# Side-chain changes in a minibinder against YjbR

The surface that this binder covers on YjbR, a protein from Actinomycetes, spans several strands and the loops and helices around them. It mixes tryptophans and tyrosines, which offer both packing surfaces and hydrogen bonds, with charged side chains, many of them basic.

Target sequence: MVPRIDWRERYGGGSPRRAGRFHPSNPSRRAAAHTGPMTLTWQDVVAMATELPAVEESTWWRSPGLKVGGKGFARLRSEAEGGLALLCEMVEKEALLASGDPAFYTTPHYDGYPYILIDLDRVAPDQLRELIDAAWWLSAPAKIRKQRAAG

The starting minibinder had 72 residues, forming two helices joined by a loop.

Starting sequence: MSRRELKKMILKREMKILERRIEAFKAILKEREKKKIFDEEGEEEVGAAADIYQSLIAEYENLKEKLKELSQ

Structure prediction before any mutation:
């Protein structure tokens, strides 16, 4: 049985949970820095993603995003919302949320859909790279995926 | 019915289900763009819908590729 899609009812009354809005003082937080542990920017996301074939920067809904083969797999949410929206298989999303790692969260708007929200101030860089790779794989045409395996 | 034909029938059914979901989100997004009226709360809700729309398109295209492979 396919889950029902009722976007407006799913968002009624729910507030997005904004994990990391007021991050606890960290031992290494820095503004726009690539040198602090666990502090990542959109430019870091782009750098990780463009290591993969055929990734292009784009925009949808007024936000910076990443596409492969015309299919979006990552979007930087607005400054007010915070975080990165990243395509993610439902099984992996549930595992990330169950892990207790505060870098990973969701809101009622994304319940039941294959997107994980990521706090770039908390996520480990190596883990983010793996998740970006997986999101790319979900979106990339088979021809492009085979190109990656060959190279 | 062969296993290949069964797999193709299942894929076609799943694609039809996705088409309905895609059209629902597309209509929501089109309505919001058509009106050009966005408060800040509405922008956040539509952003999520736009992300979900992208994921549904990606899933649909993946099934379409699988169907083409089974048809060769």

Each step altered the best design so far, called the parent. Structures and outcomes all came from computer prediction, and nothing was measured in a laboratory.

## 1. E31A, D51E and Q54A

In the binder's second helix, D51 formed a salt bridge with target R75 and hydrogen bonds with W60, Y110 and Y115. Binder Q54 lay against target W60 and bonded to the G72 backbone, while binder E31 had no stable partner. Together the changes were predicted to weaken binding greatly, and they were discarded.

The variant could not be placed reliably. The longer glutamate may have fitted the polar site poorly, although its effect was not isolated.

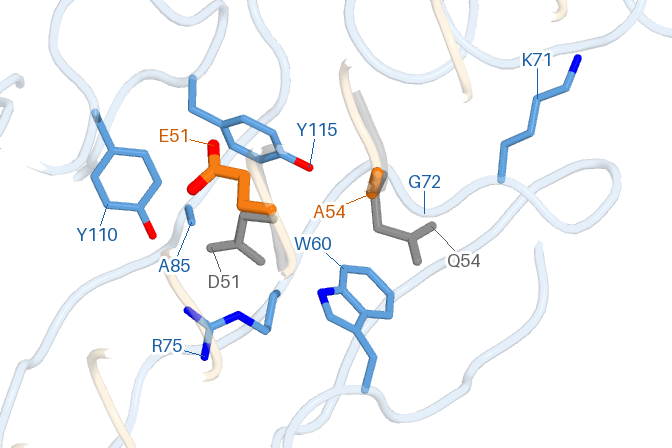
D51E and Q54A overlaid on the parent's pose near target W60, G72, R75 and Y110, with old side chains gray, new ones orange and target residues blue. These views use one predicted model apiece and draw its polar contacts as dashes; the description keeps to bonds found in a majority of the models.

## 2. K26Y and F38H

K26, in the binder's first helix, made no lasting contact, and F38, in its loop, rested on target W61. The modelled interface improved, making this variant the parent.

The binder shifted, with Y26 settling against target I5 and H38 left without a partner. Binder E43 also gained a hydrogen bond to target S78. An aromatic ring plausibly suits the nonpolar isoleucine better than lysine does, but either change could have been responsible.

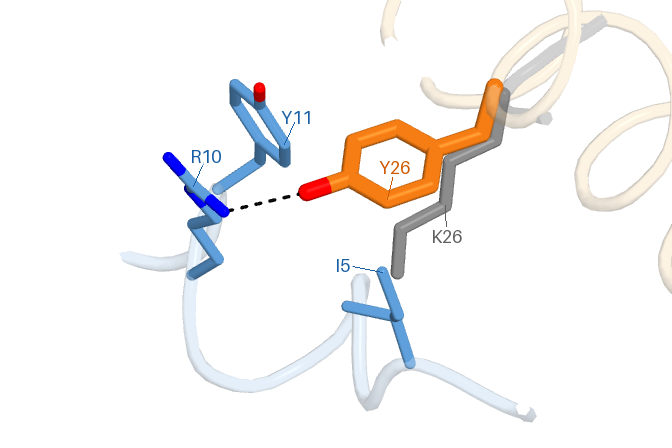
K26Y near target I5, R10 and Y11, with the old binder overlaid on the new pose.

## 3. E40S

E40, early in the binder's second helix, touched target A80. Serine left predicted binding about the same and was not kept. The contact disappeared, as did that between binder Y26 and target I5, suggesting that neither was essential.

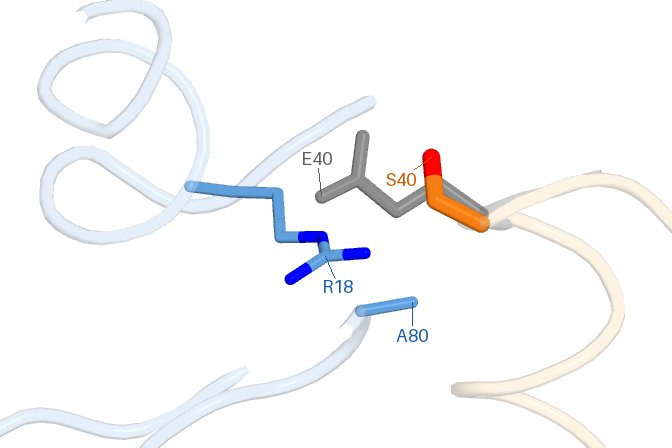
E40S beside target R18 and A80.

## 4. E23R and Q54M

Binder E23, in the first helix, had no regular partner, whereas Q54 lay against target W60 and hydrogen-bonded to Y115 and the G72 backbone. The pair was expected neither to help nor to hurt, so the parent stood.

M54 gave up those bonds but packed against target W7 and W60, while R23 reached target P3 and the M1 backbone. The new contacts may have offset the lost ones.

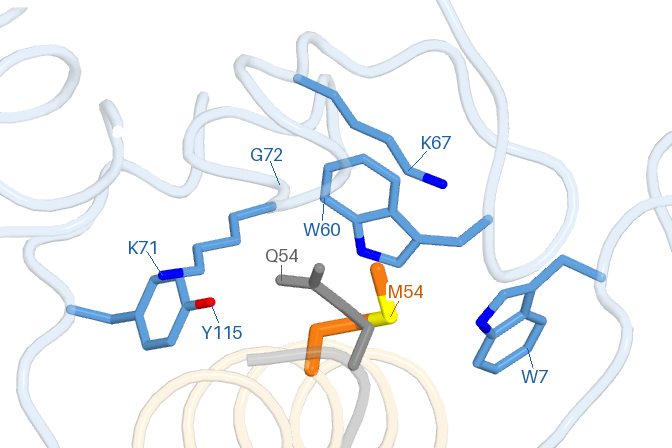
Q54M among target W7, W60, G72 and Y115.

## 5. F25Y, E45R and Y60N

Binder F25, in the first helix, contacted target Y113. In the second, E45 leaned on target H109, and Y60 had no consistent contact. The variant was predicted to bind far worse and was dropped.

No dependable pose emerged to explain this. Charge reversal at binder position 45 may be unfavorable near a largely basic surface, but the other changes could also have contributed.

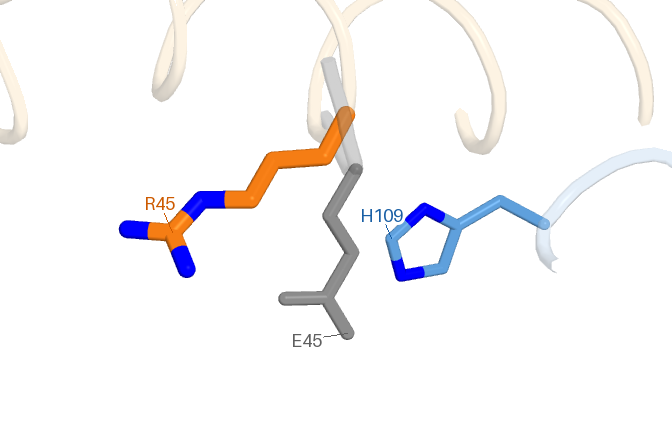
E45R beside target H109, overlaid on the parent's pose.

## 6. A58I

A58, in the binder's second helix, touched target K71. Isoleucine was predicted to strengthen binding and was carried forward.

I58 met both K71 and S139 of the target. Nearby, binder I57 also reached K71, and binder N62 hydrogen-bonded to the backbone of target L138. The larger nonpolar side chain probably filled space that alanine had left beside the lysine's hydrocarbon stem.

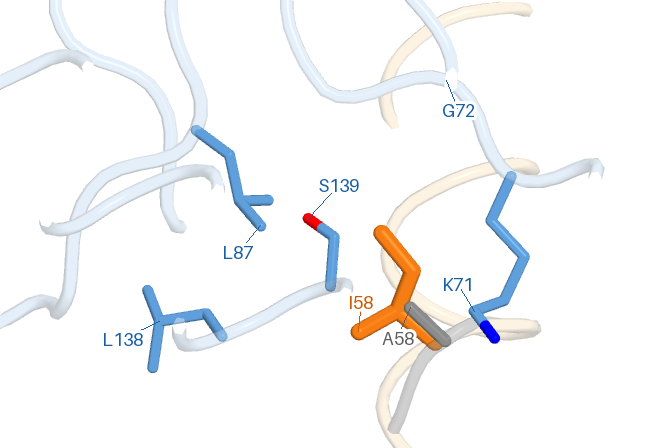
A58I among target K71, L87, L138 and S139.

## 7. Y26I and G47W

Binder Y26 rested on target I5, and G47, in the second helix, grazed target W61, R75 and Y110. With both replaced, the modelled interface deteriorated, and the parent was retained.

I26 found no partner. W47 packed against target W61, R75 and E81, but the binder moved and its E43 lost the bond to target S78. A bulky ring may have prevented the close approach that glycine allowed, though the loss of tyrosine cannot be excluded as a cause.

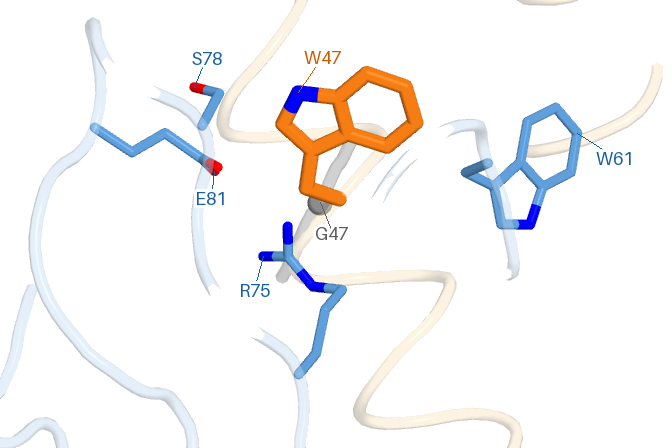
G47W near target W61, R75, S78 and E81.

## 8. E33R and Q54K

E33, in the binder's first helix, lay against target Y11, while Q54 touched target W7 and bonded to the G72 backbone. These changes were expected to hurt and were not adopted.

In a shifted pose, R33 met target W61, and K54 touched target W60 and G72 without the backbone bond. Binder D51 also lost its bond to W60. Since methionine had been tolerated at position 54, added positive charge near target K71 and R75 seems a likelier cause than the missing G72 bond.

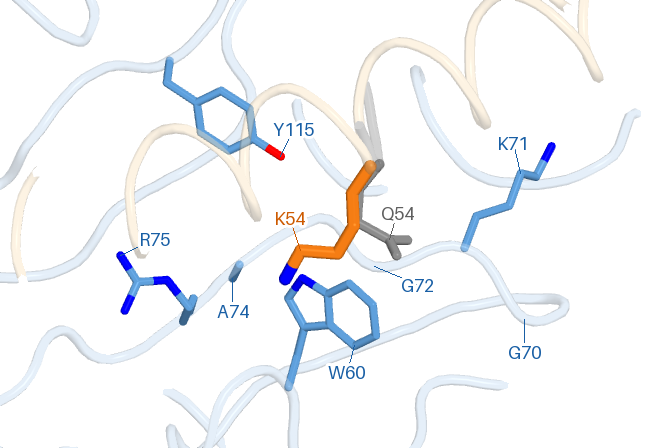
Q54K among target W60, K71, G72 and R75.

## 9. V46A

V46, in the binder's second helix, sat against target W61. Shortening it made little difference to predicted binding, and valine stayed. Alanine still reached the same ring, so a methyl group apparently sufficed.

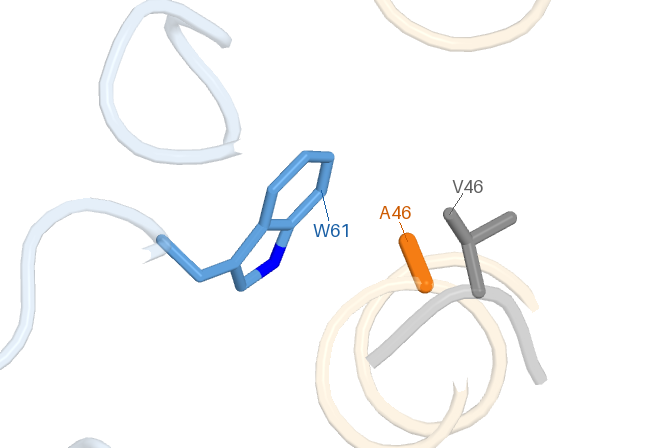
V46A beside target W61.

## 10. D51V and Q54H

Binder D51 held its polar network with target W60, R75, Y110 and Y115, and Q54 contacted target W7 and G72. The modelled interface deteriorated sharply, leaving the parent in place.

The pose shifted. V51 touched the same residues as the aspartate but formed no salt bridge or hydrogen bonds, whereas H54 preserved the bond to the G72 backbone. This points to position 51, where valine probably covered polar groups without satisfying them.

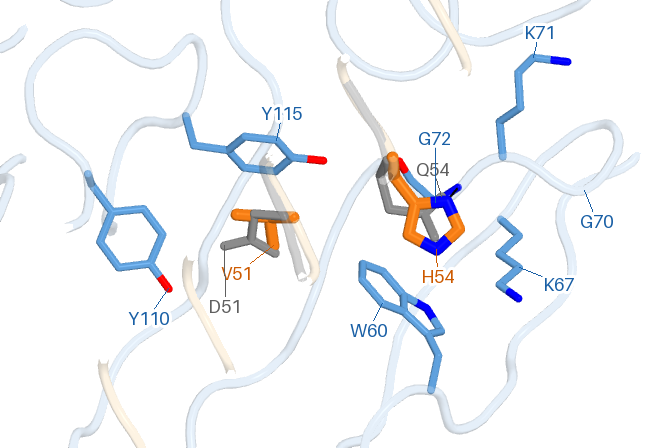
D51V and Q54H near target W60, G72, Y110 and Y115.

## 11. R3E, H38L and S55A

Neither R3, in the binder's first helix, nor its loop residue H38 had a steady partner. S55, in the second helix, brushed target L87, P114 and Y115. The variant was predicted to bind about as well as the parent and was set aside.

As the binder shifted, A55 packed against target Y115, L38 skimmed target R62, and E3 remained free. The serine hydroxyl therefore seemed dispensable.

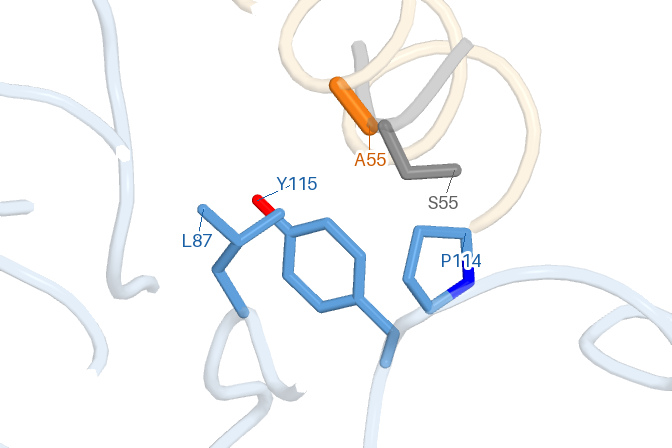
S55A beside target L87, P114 and Y115.

## 12. I22G, D51N and E61K

I22, in the binder's first helix, lightly touched target P3. In the second, D51 paired with target R75, while E61 paired with target R4 and lay against K71. The combination was predicted to weaken binding and was discarded.

N51 hydrogen-bonded to target R75 and Y110 but lacked the salt bridge and the bond to W60. K61 brought a positive charge beside target K71, and G22 only grazed target W7. Poorer charge matching is a plausible cause, and glycine may also have destabilized the helix.

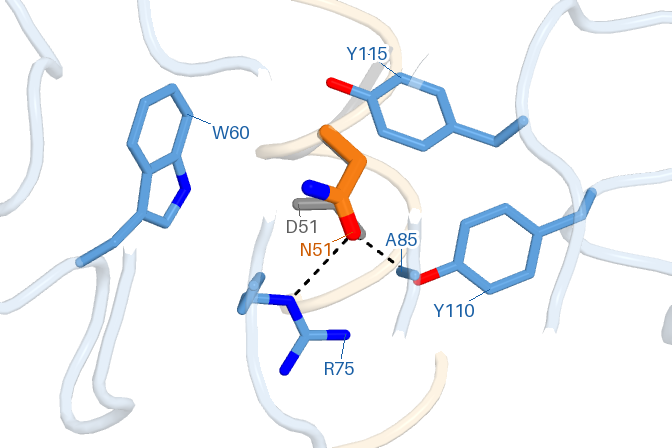
D51N among target W60, R75, Y110 and Y115.

## 13. K30R and E33L

In the binder's first helix, K30 skimmed target Y11 and E33 rested on it. The modelled interface was essentially no better or worse, so neither change was kept.

L33 nestled among target I5, W7, Y11 and W61, while R30 approached the like-charged target R10. Repulsion may have cancelled the added packing, or this patch may simply contribute little.

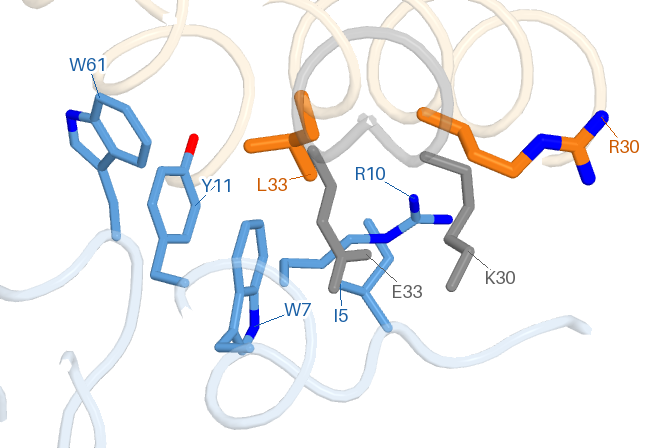
E33L and K30R near target I5, W7, R10, Y11 and W61.

## 14. R21K and E61T

Binder R21, in the first helix, just reached target Y113, and E61 contacted target R4 and K71. Predicted binding stayed about level, and the parent remained.

The pose moved, leaving K21 without a partner. T61 still touched target K71 but lost the salt bridge to R4, which suggests that this bridge mattered little.

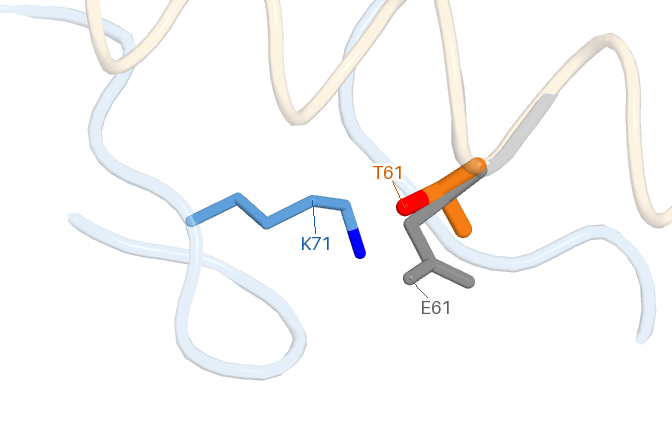
E61T beside target K71.

## 15. Y26S, I52W and Q54L

Binder Y26 contacted target I5. In the second helix, I52 lay on target Y113, and Q54 on target W7 and G72. This variant was predicted to bind worse and was not retained.

S26 lost contact, W52 stayed on Y113, and L54 met target W60 and G72. The binder shifted, breaking hydrogen bonds from its E44 and D51 to target H109 and W60, respectively. The tryptophan's bulk may have displaced the helix, but no single change can be blamed.

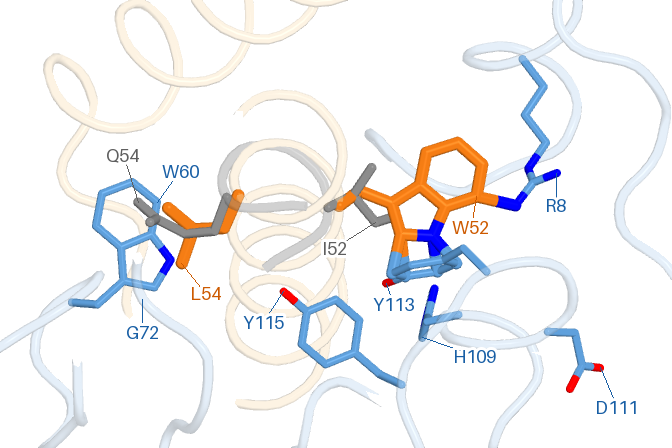
Q54L and I52W near target W60, G72, H109 and Y113.

## 16. F25L, G42E and A49Q

Binder F25 now only brushed target Y113, and G42 and A49, in the second helix, had no persistent contacts. The changes were expected to help, and all were kept.

None of the new side chains touched the target steadily, so the contacts do not explain the gain. Replacing glycine with glutamate may have stabilized the helix.

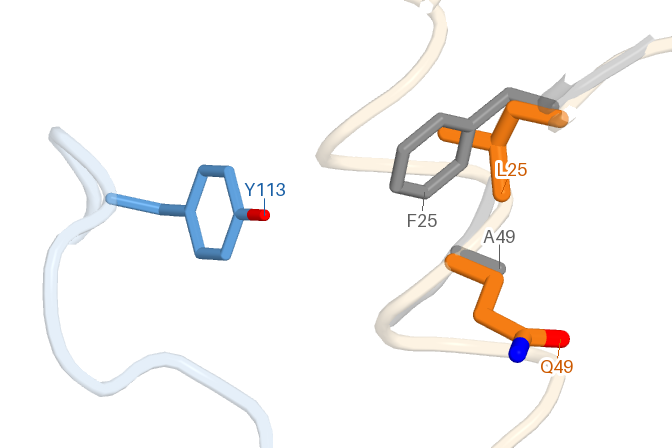
F25L and A49Q with target Y113.

## The resulting design

The best design came from step 16 and combined F25L, K26Y, F38H, G42E, A49Q and A58I. It was predicted to bind far better than the starting design, with a confidently modelled interface.

Final sequence: MSRRELKKMILKREMKILERRIEALYAILKEREKKKIHDEEEEEEVGAQADIYQSLIIEYENLKEKLKELSQ

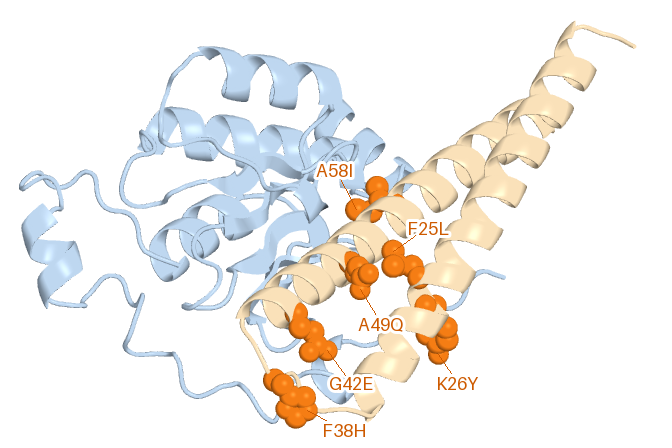
The final complex, with the target pale blue, the binder pale orange and side chains that differ from the start as orange spheres.

## What the predictions favor

The binder's second helix carried most of the modelled interface. At its center, the predictions favor aspartate at position 51, whose short acidic side chain engaged target R75, W60 and Y110. Every variant replacing it was predicted to bind worse, although each carried other changes. The clearest single gain came from a larger nonpolar residue, isoleucine, at position 58, which ended up against target K71, L87 and S139. Toward the ends of the helix, binder E44, E65 and E69 paired with target R77, R145 and K146, but these positions were never varied.

On weaker evidence, the predictions favor tyrosine at binder position 26 beside target I5, glycine at 47 and moderate bulk at 52. Position 46 accepted valine or alanine against target W61, and position 54 accepted glutamine or, alongside E23R, methionine. The changes to avoid, all inferred from combinations, appear to be lengthening or neutralizing D51, placing tryptophan at 47 or 52, and adding positive charge at binder positions 45, 54 or 61.